# Mutating a minibinder against septicolysin

The target was septicolysin from Sutterella, or possibly one domain of it.

Target sequence: MKLAEALNARKELEARLTRLEERLHASARVQEGLEPDESPDALYAMLEKAAAALVEIVSRISRTNVETVVEGRILADWIAERDVSWRRLRVLQSALRAAAPSYDRHGGPGSVRSVTTFSTARRHAELDALALRINAIDARIQQANWETELL

Starting minibinder: MEFDRDIIRRFFSGSAAAFAAMARIVRDFASGRITREQLIRFVDSPFRSLSDYIALKLYAERLGVDVDFVYDRYEERYRQ

All structures and effects on binding are computed predictions, not measurements, and may be mistaken.

1. The first design carried F11Y/L50Y/D68E, adding a hydroxyl, enlarging a leucine to an aromatic and lengthening an acid. The starting binder could not be placed reliably on the target, so the old residues had no assignable partners. Predicted affinity was lower. The mutant's placement was also uncertain, leaving no contacts to explain why.

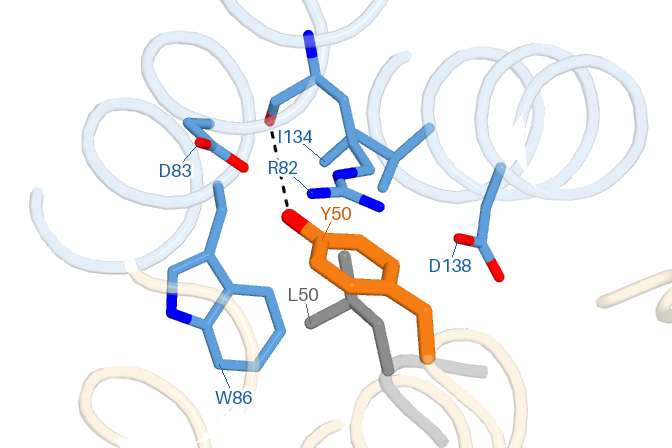
L50Y near target Arg82, Trp86, Ile134 and Asp138, with the old side chain in gray, the new one in orange and target residues in blue. Only one of the repeated predictions is pictured each time, with dashes for its possible hydrogen bonds; the text follows the consensus of the predictions, so the two can differ.

2. V65L/D68Q/R77K, again made on the starting sequence, enlarged a loop residue and, in helix 5, neutralized an acid and exchanged one base for another. The combination was predicted to impair binding. No dependable complex emerged, and no single mutation could be blamed.

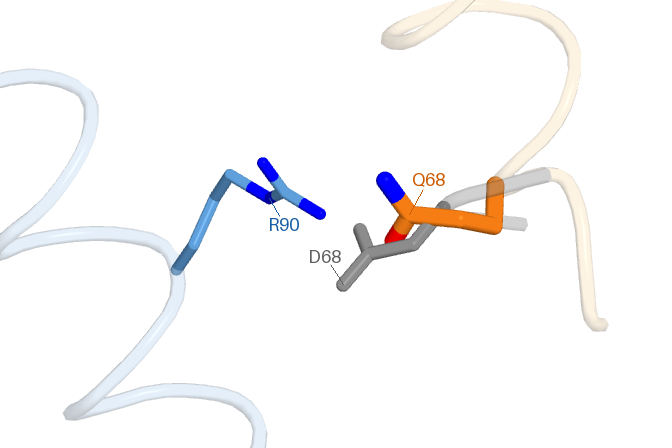
D68Q beside target Arg90.

3. Q80T put a shorter, branched polar residue at the binder's C-terminus, where contacts were undefined. This was predicted to be damaging. The loss belonged to that one mutation, but without a trustworthy pose its cause was unclear.

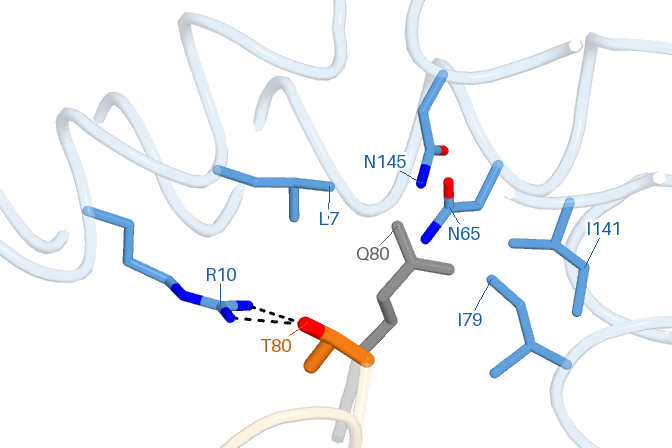
Q80T among target Leu7, Asn65, Ile79 and Asn145.

4. I54W/Y71V added bulk to helix 4 and removed an aromatic ring from helix 5, at positions with no established partners. Predicted affinity fell. The binder still lacked a settled position, so the two effects could not be untangled.

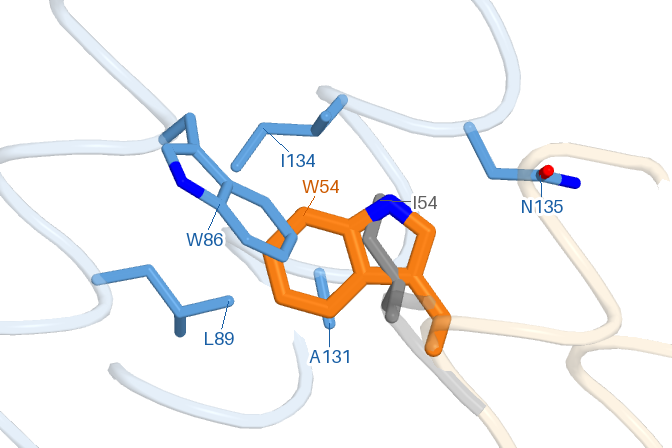
I54W with target Trp86, Ala131, Ile134 and Asn135.

5. E61R/R62Y/D66N rearranged the charges in helix 4 and the following loop, reversing one and removing two whose partners were unknown. Binding was predicted to suffer. The modelled complex was too uncertain to show which charge mattered.

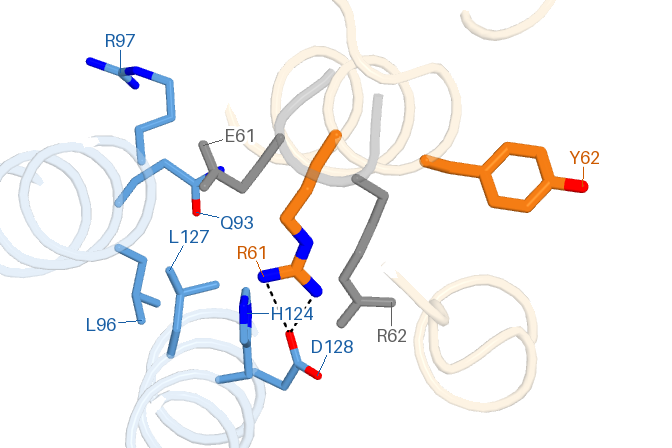
E61R/R62Y near target Gln93, Arg97, His124 and Asp128.

6. I54S/R79F made a hydrophobic position in helix 4 small and polar, and a basic one in the tail aromatic. Neither had defined contacts. The pair was predicted to be damaging and gave no reliable pose, so the starting sequence remained the working design.

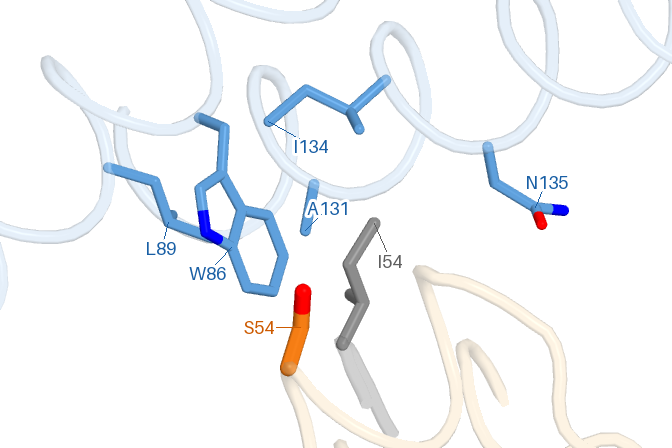
I54S facing target Trp86, Ala131 and Ile134.

7. S51G/E75N removed a small side chain from helix 4 and a negative charge from helix 5, neither with a known partner. Predicted affinity was higher, and this became the working design. The binder now had a definable pose, although Gly51 only grazed target Asn135 and Asn75 made no consistent contact. Losing the serine may have let helix 4 sit closer, but the contacts did not establish that or separate the two mutations.

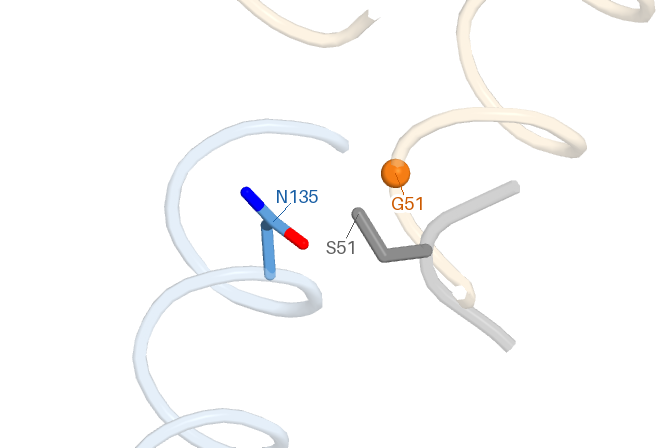
S51G next to target Asn135.

8. R77W/Y78T altered two binder residues that met target Lys11, Arg77 through a backbone hydrogen bond and Tyr78 through packing. Predicted affinity was far lower. The pose became unreliable, perhaps because threonine could not cover the lysine's long side chain as a ring could, or because tryptophan displaced the tail.

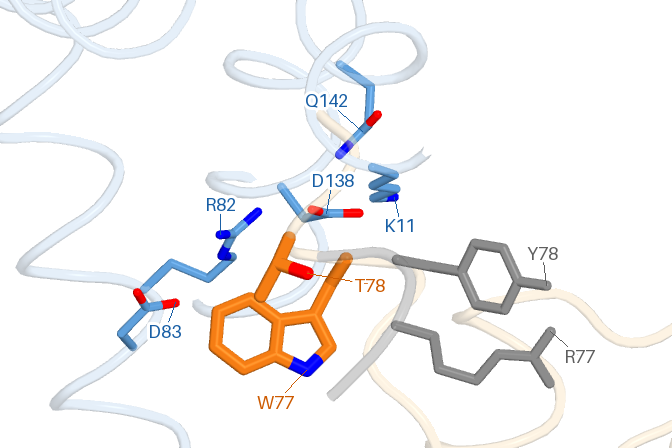
R77W/Y78T laid onto the earlier pose, with target Lys11, Arg82 and Gln142.

9. Q80Y replaced a well-connected residue. Binder Gln80 lay against target Leu7 and Ile79, hydrogen-bonded to Asn65 and Asn145, and made a backbone hydrogen bond with Gln142. The mutation was predicted to impair binding severely. No clear pose survived, and a rigid ring probably could not reproduce the amide's hydrogen bonds in the same space.

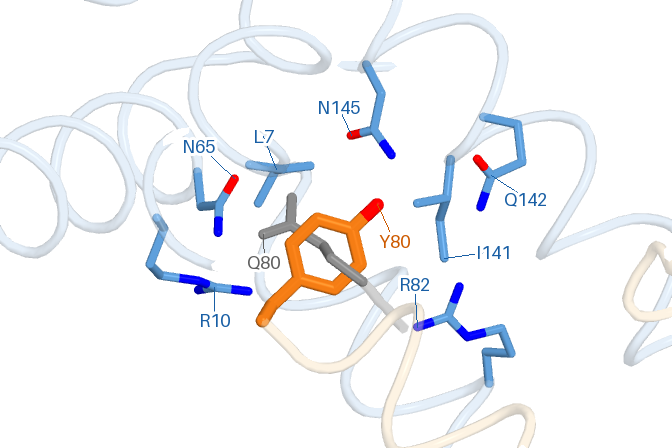
Q80Y laid onto the earlier pose, with target Leu7, Asn65, Gln142 and Asn145.

10. Q80L offered the same site a side chain near glutamine's size but purely hydrophobic. It was predicted to be highly damaging, and the placement was lost. Leucine can pack but has no side-chain donor or acceptor, suggesting that the bonds to the two target asparagines mattered.

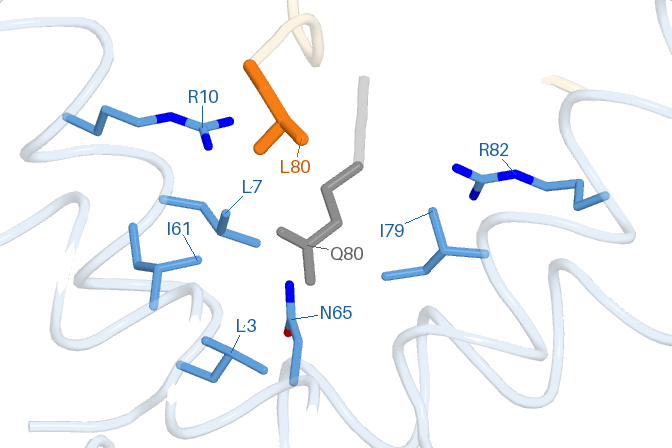
Q80L laid onto the earlier pose, with target Leu3, Leu7, Asn65 and Ile79.

11. L58W enlarged a helix 4 residue that rested on target Ala131. Predicted affinity dropped, and the complex became uncertain. A small residue such as alanine lets a neighbouring helix come close, so the indole may have had too little room.

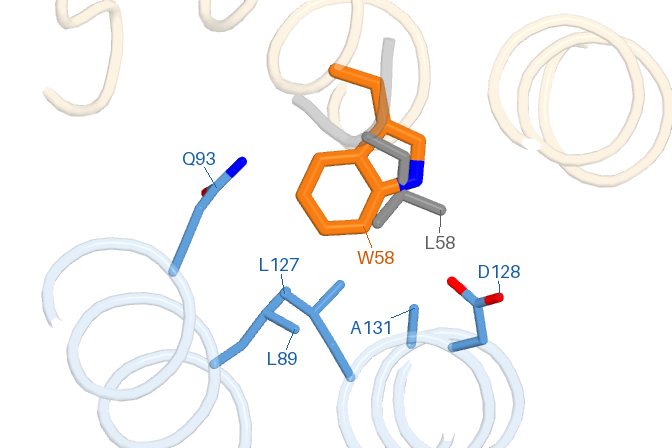
L58W near target Leu127, Asp128 and Ala131.

12. Y71K/Y78R/Q80N turned two tyrosines into bases and shortened the terminal amide. Binder Tyr71 had leaned on target Trp86 and Tyr78 on Lys11, while Gln80 had bonded to Asn65 and Asn145. A large loss of binding was predicted, with no credible pose. Lost ring packing, a positive charge near the target lysine and an amide with insufficient reach were all plausible causes.

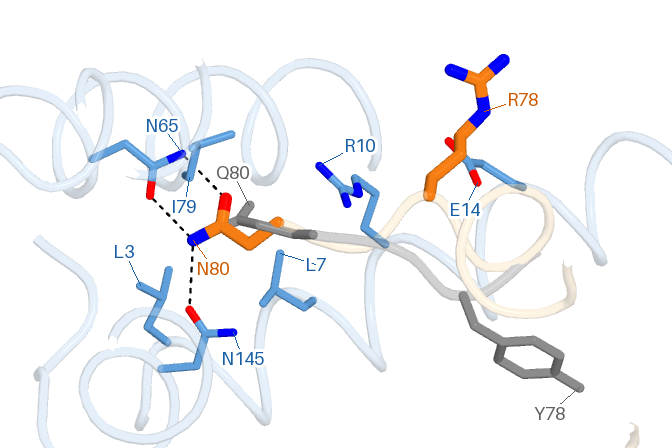
Q80N and Y78R with target Leu7, Arg10, Glu14, Asn65 and Asn145.

13. K57D/R62T changed two basic residues in helix 4. Binder Lys57 had stretched along target Trp86, Leu89, Arg90 and Gln93, hydrogen-bonding to the last, while Arg62 had touched His124 and formed a salt bridge with Asp128. Predicted affinity was much lower. The pose dissolved, possibly because the salt bridge was gone and a short acid faced a partly hydrophobic surface.

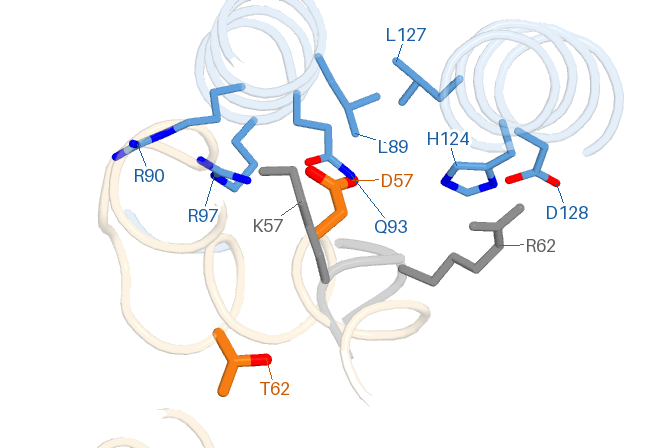
K57D/R62T laid onto the earlier pose, with target Leu89, Gln93, His124 and Asp128.

14. I54A trimmed a binder side chain nestled against target Trp86, Ile134 and Asn135. This alone was predicted to be severely damaging, and the binder could no longer be placed. Alanine probably left a hydrophobic gap. The earlier tryptophan and serine designs, though each carried a second mutation, were consistent with a need for a medium-sized nonpolar residue.

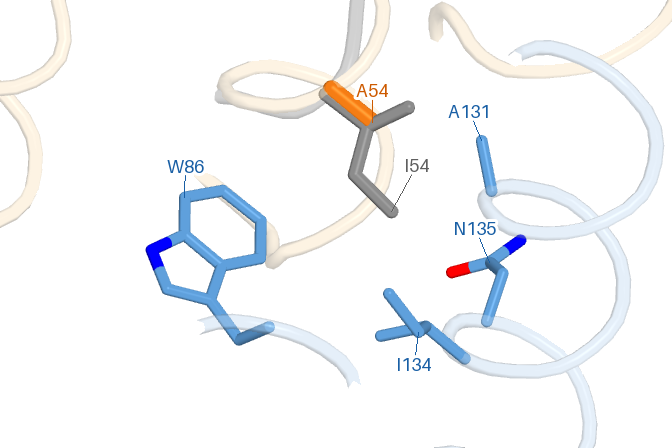
I54A laid onto the earlier pose, with target Trp86, Ala131, Ile134 and Asn135.

15. In E61N/Y78R, the outgoing Glu61 had contacted target Gln93 and Leu127 and hydrogen-bonded to His124, and Tyr78 had covered Lys11. The design was predicted to impair binding and had no secure pose. Asparagine may have been too short for this site, and arginine may have been repelled by the target lysine.

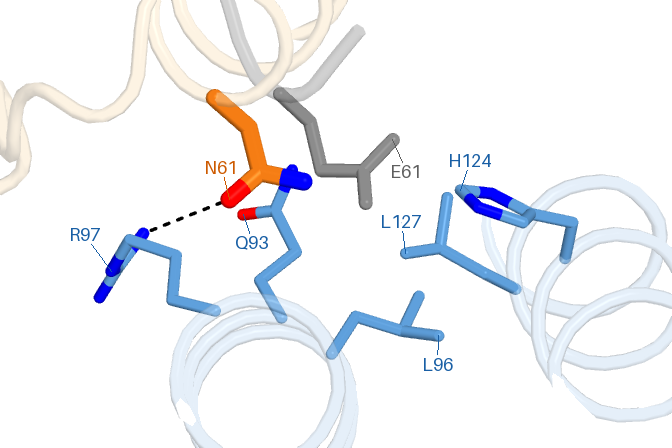
E61N among target Gln93, Leu96, His124 and Leu127.

16. K57Y/V65M/Y78W introduced three larger side chains. Binder Lys57 had spanned the target surface from Trp86 to Gln93, Val65 had only brushed Arg97, and Tyr78 had rested on Lys11. Predicted affinity fell sharply. With no firm pose to inspect, crowding was only a guess at the cause.

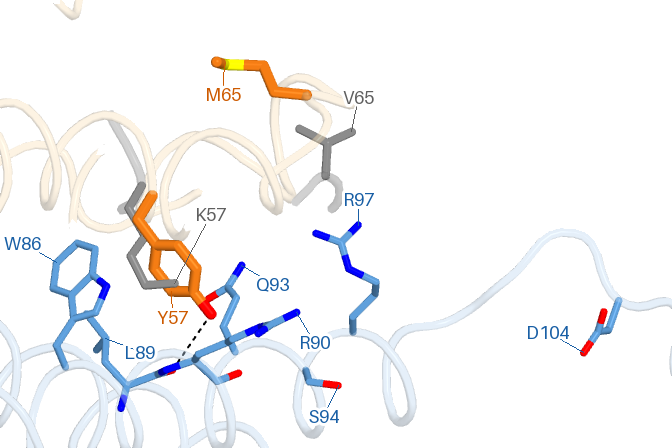
K57Y/V65M near target Trp86, Arg90, Gln93 and Arg97.

17. I7F/K57V/E61Q combined an aromatic in helix 1 with the removal of two opposite charges from helix 4. Binder Ile7 had touched target Asp128, Lys57 had lain along Trp86, Leu89, Arg90 and Gln93, and Glu61 had met Gln93, Leu127 and His124. The set was predicted to be advantageous and became the working design.

Phe7 now reached target Leu132 as well as Asp128. Val57 and Gln61 both packed against target Gln93, with which Val57 also made a backbone hydrogen bond. Binder Arg10, Phe11 and Ile54 gained contacts with target Leu132, Asn135 and Ala131, respectively, while binder Asp66 and Asp68 lost theirs with Arg97 and Arg90. Closer seating of helix 1 may have outweighed the losses, but no mutation was tested alone.

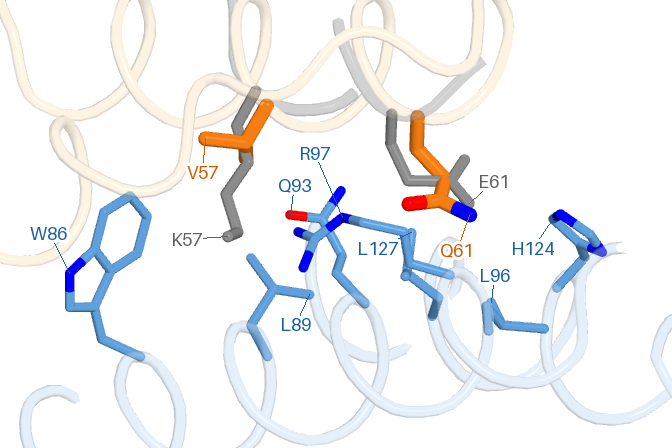
K57V/E61Q with target Trp86, Gln93, Leu96 and His124.

18. R79D reversed a charge in the binder's tail, where Arg79 had made only a backbone hydrogen bond to target Arg10. It was predicted to improve binding greatly and was carried forward. Asp79 formed a salt bridge with that arginine, probably turning repulsion into attraction.

The effects also spread. Binder Asp66 gained packing and a salt bridge with target Arg97, and Asp68 a backbone hydrogen bond with Arg90. Binder Ile54 lost its contact with target Asn135, and Tyr71 and Tyr74 lost hydrogen bonds with Trp86 and Arg82, respectively.

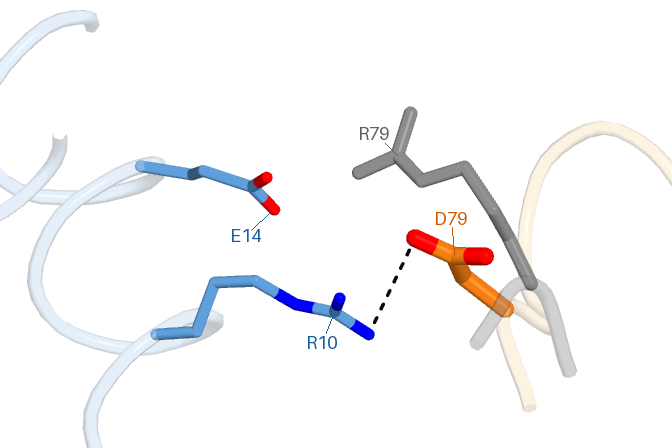
R79D beside target Arg10 and Glu14.

19. Y71K replaced a helix 5 ring that packed against target Trp86, Leu89, Arg90 and Gln93 and hydrogen-bonded to Gln93. Predicted affinity was far lower. Lys71 kept the Gln93 hydrogen bond but packed only against Arg90, and the backbone hydrogen bonds of binder Val57 and Asp68 disappeared. The ring's broad nonpolar surface therefore seemed to be what counted, and a positive charge beside the target arginine may have added to the cost.

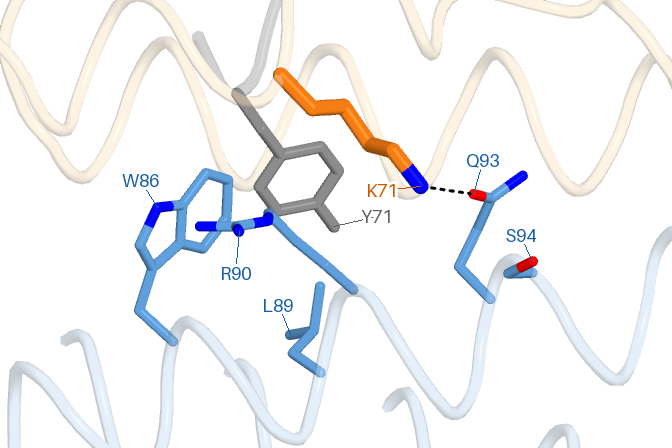
Y71K against target Trp86, Leu89, Arg90 and Gln93.

The best design overall was design 18, which carried I7F/S51G/K57V/E61Q/E75N/R79D. Its predicted affinity was far higher than that of the starting sequence, and its interface was modelled with confidence.

Final sequence: MEFDRDFIRRFFSGSAAAFAAMARIVRDFASGRITREQLIRFVDSPFRSLGDYIALVLYAQRLGVDVDFVYDRYNERYDQ

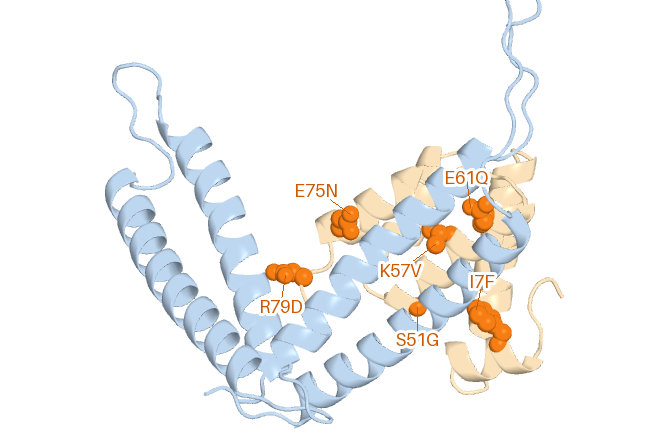
The final complex, with the target in pale blue, the binder in pale orange and side chains that differ from the start as orange spheres.

The predictions favored a closely fitted hydrophobic centre around target Trp86, Leu89, Ala131 and Ile134. Single mutations supported a medium-sized aliphatic residue at binder positions 54 and 58 and an aromatic at 71. Binder Leu50, Tyr53 and Tyr74 also surrounded target Trp86, while Phe7 and Phe11 covered Leu132. Compact Val57 and neutral Gln61 sat against target Gln93 and Leu96, although they, like Phe7, Gly51 and Asn75, were supported only in combination.

Around that centre, the predictions favored complementary charges. The clearest case was an acid at binder position 79 facing target Arg10. Binder Asp66, Asp68 and Asp72 engaged target Arg90 and Arg97, and binder Arg62 paired with Asp128. Position 80 favored glutamine, whose amide reached target Asn65 and Asn145. The changes to avoid, on these predictions, were shrinking Ile54, enlarging Leu58 to tryptophan, placing a base at 71 or 79, and replacing Gln80. Every design that replaced Tyr78 also had lower predicted affinity, though each included other mutations.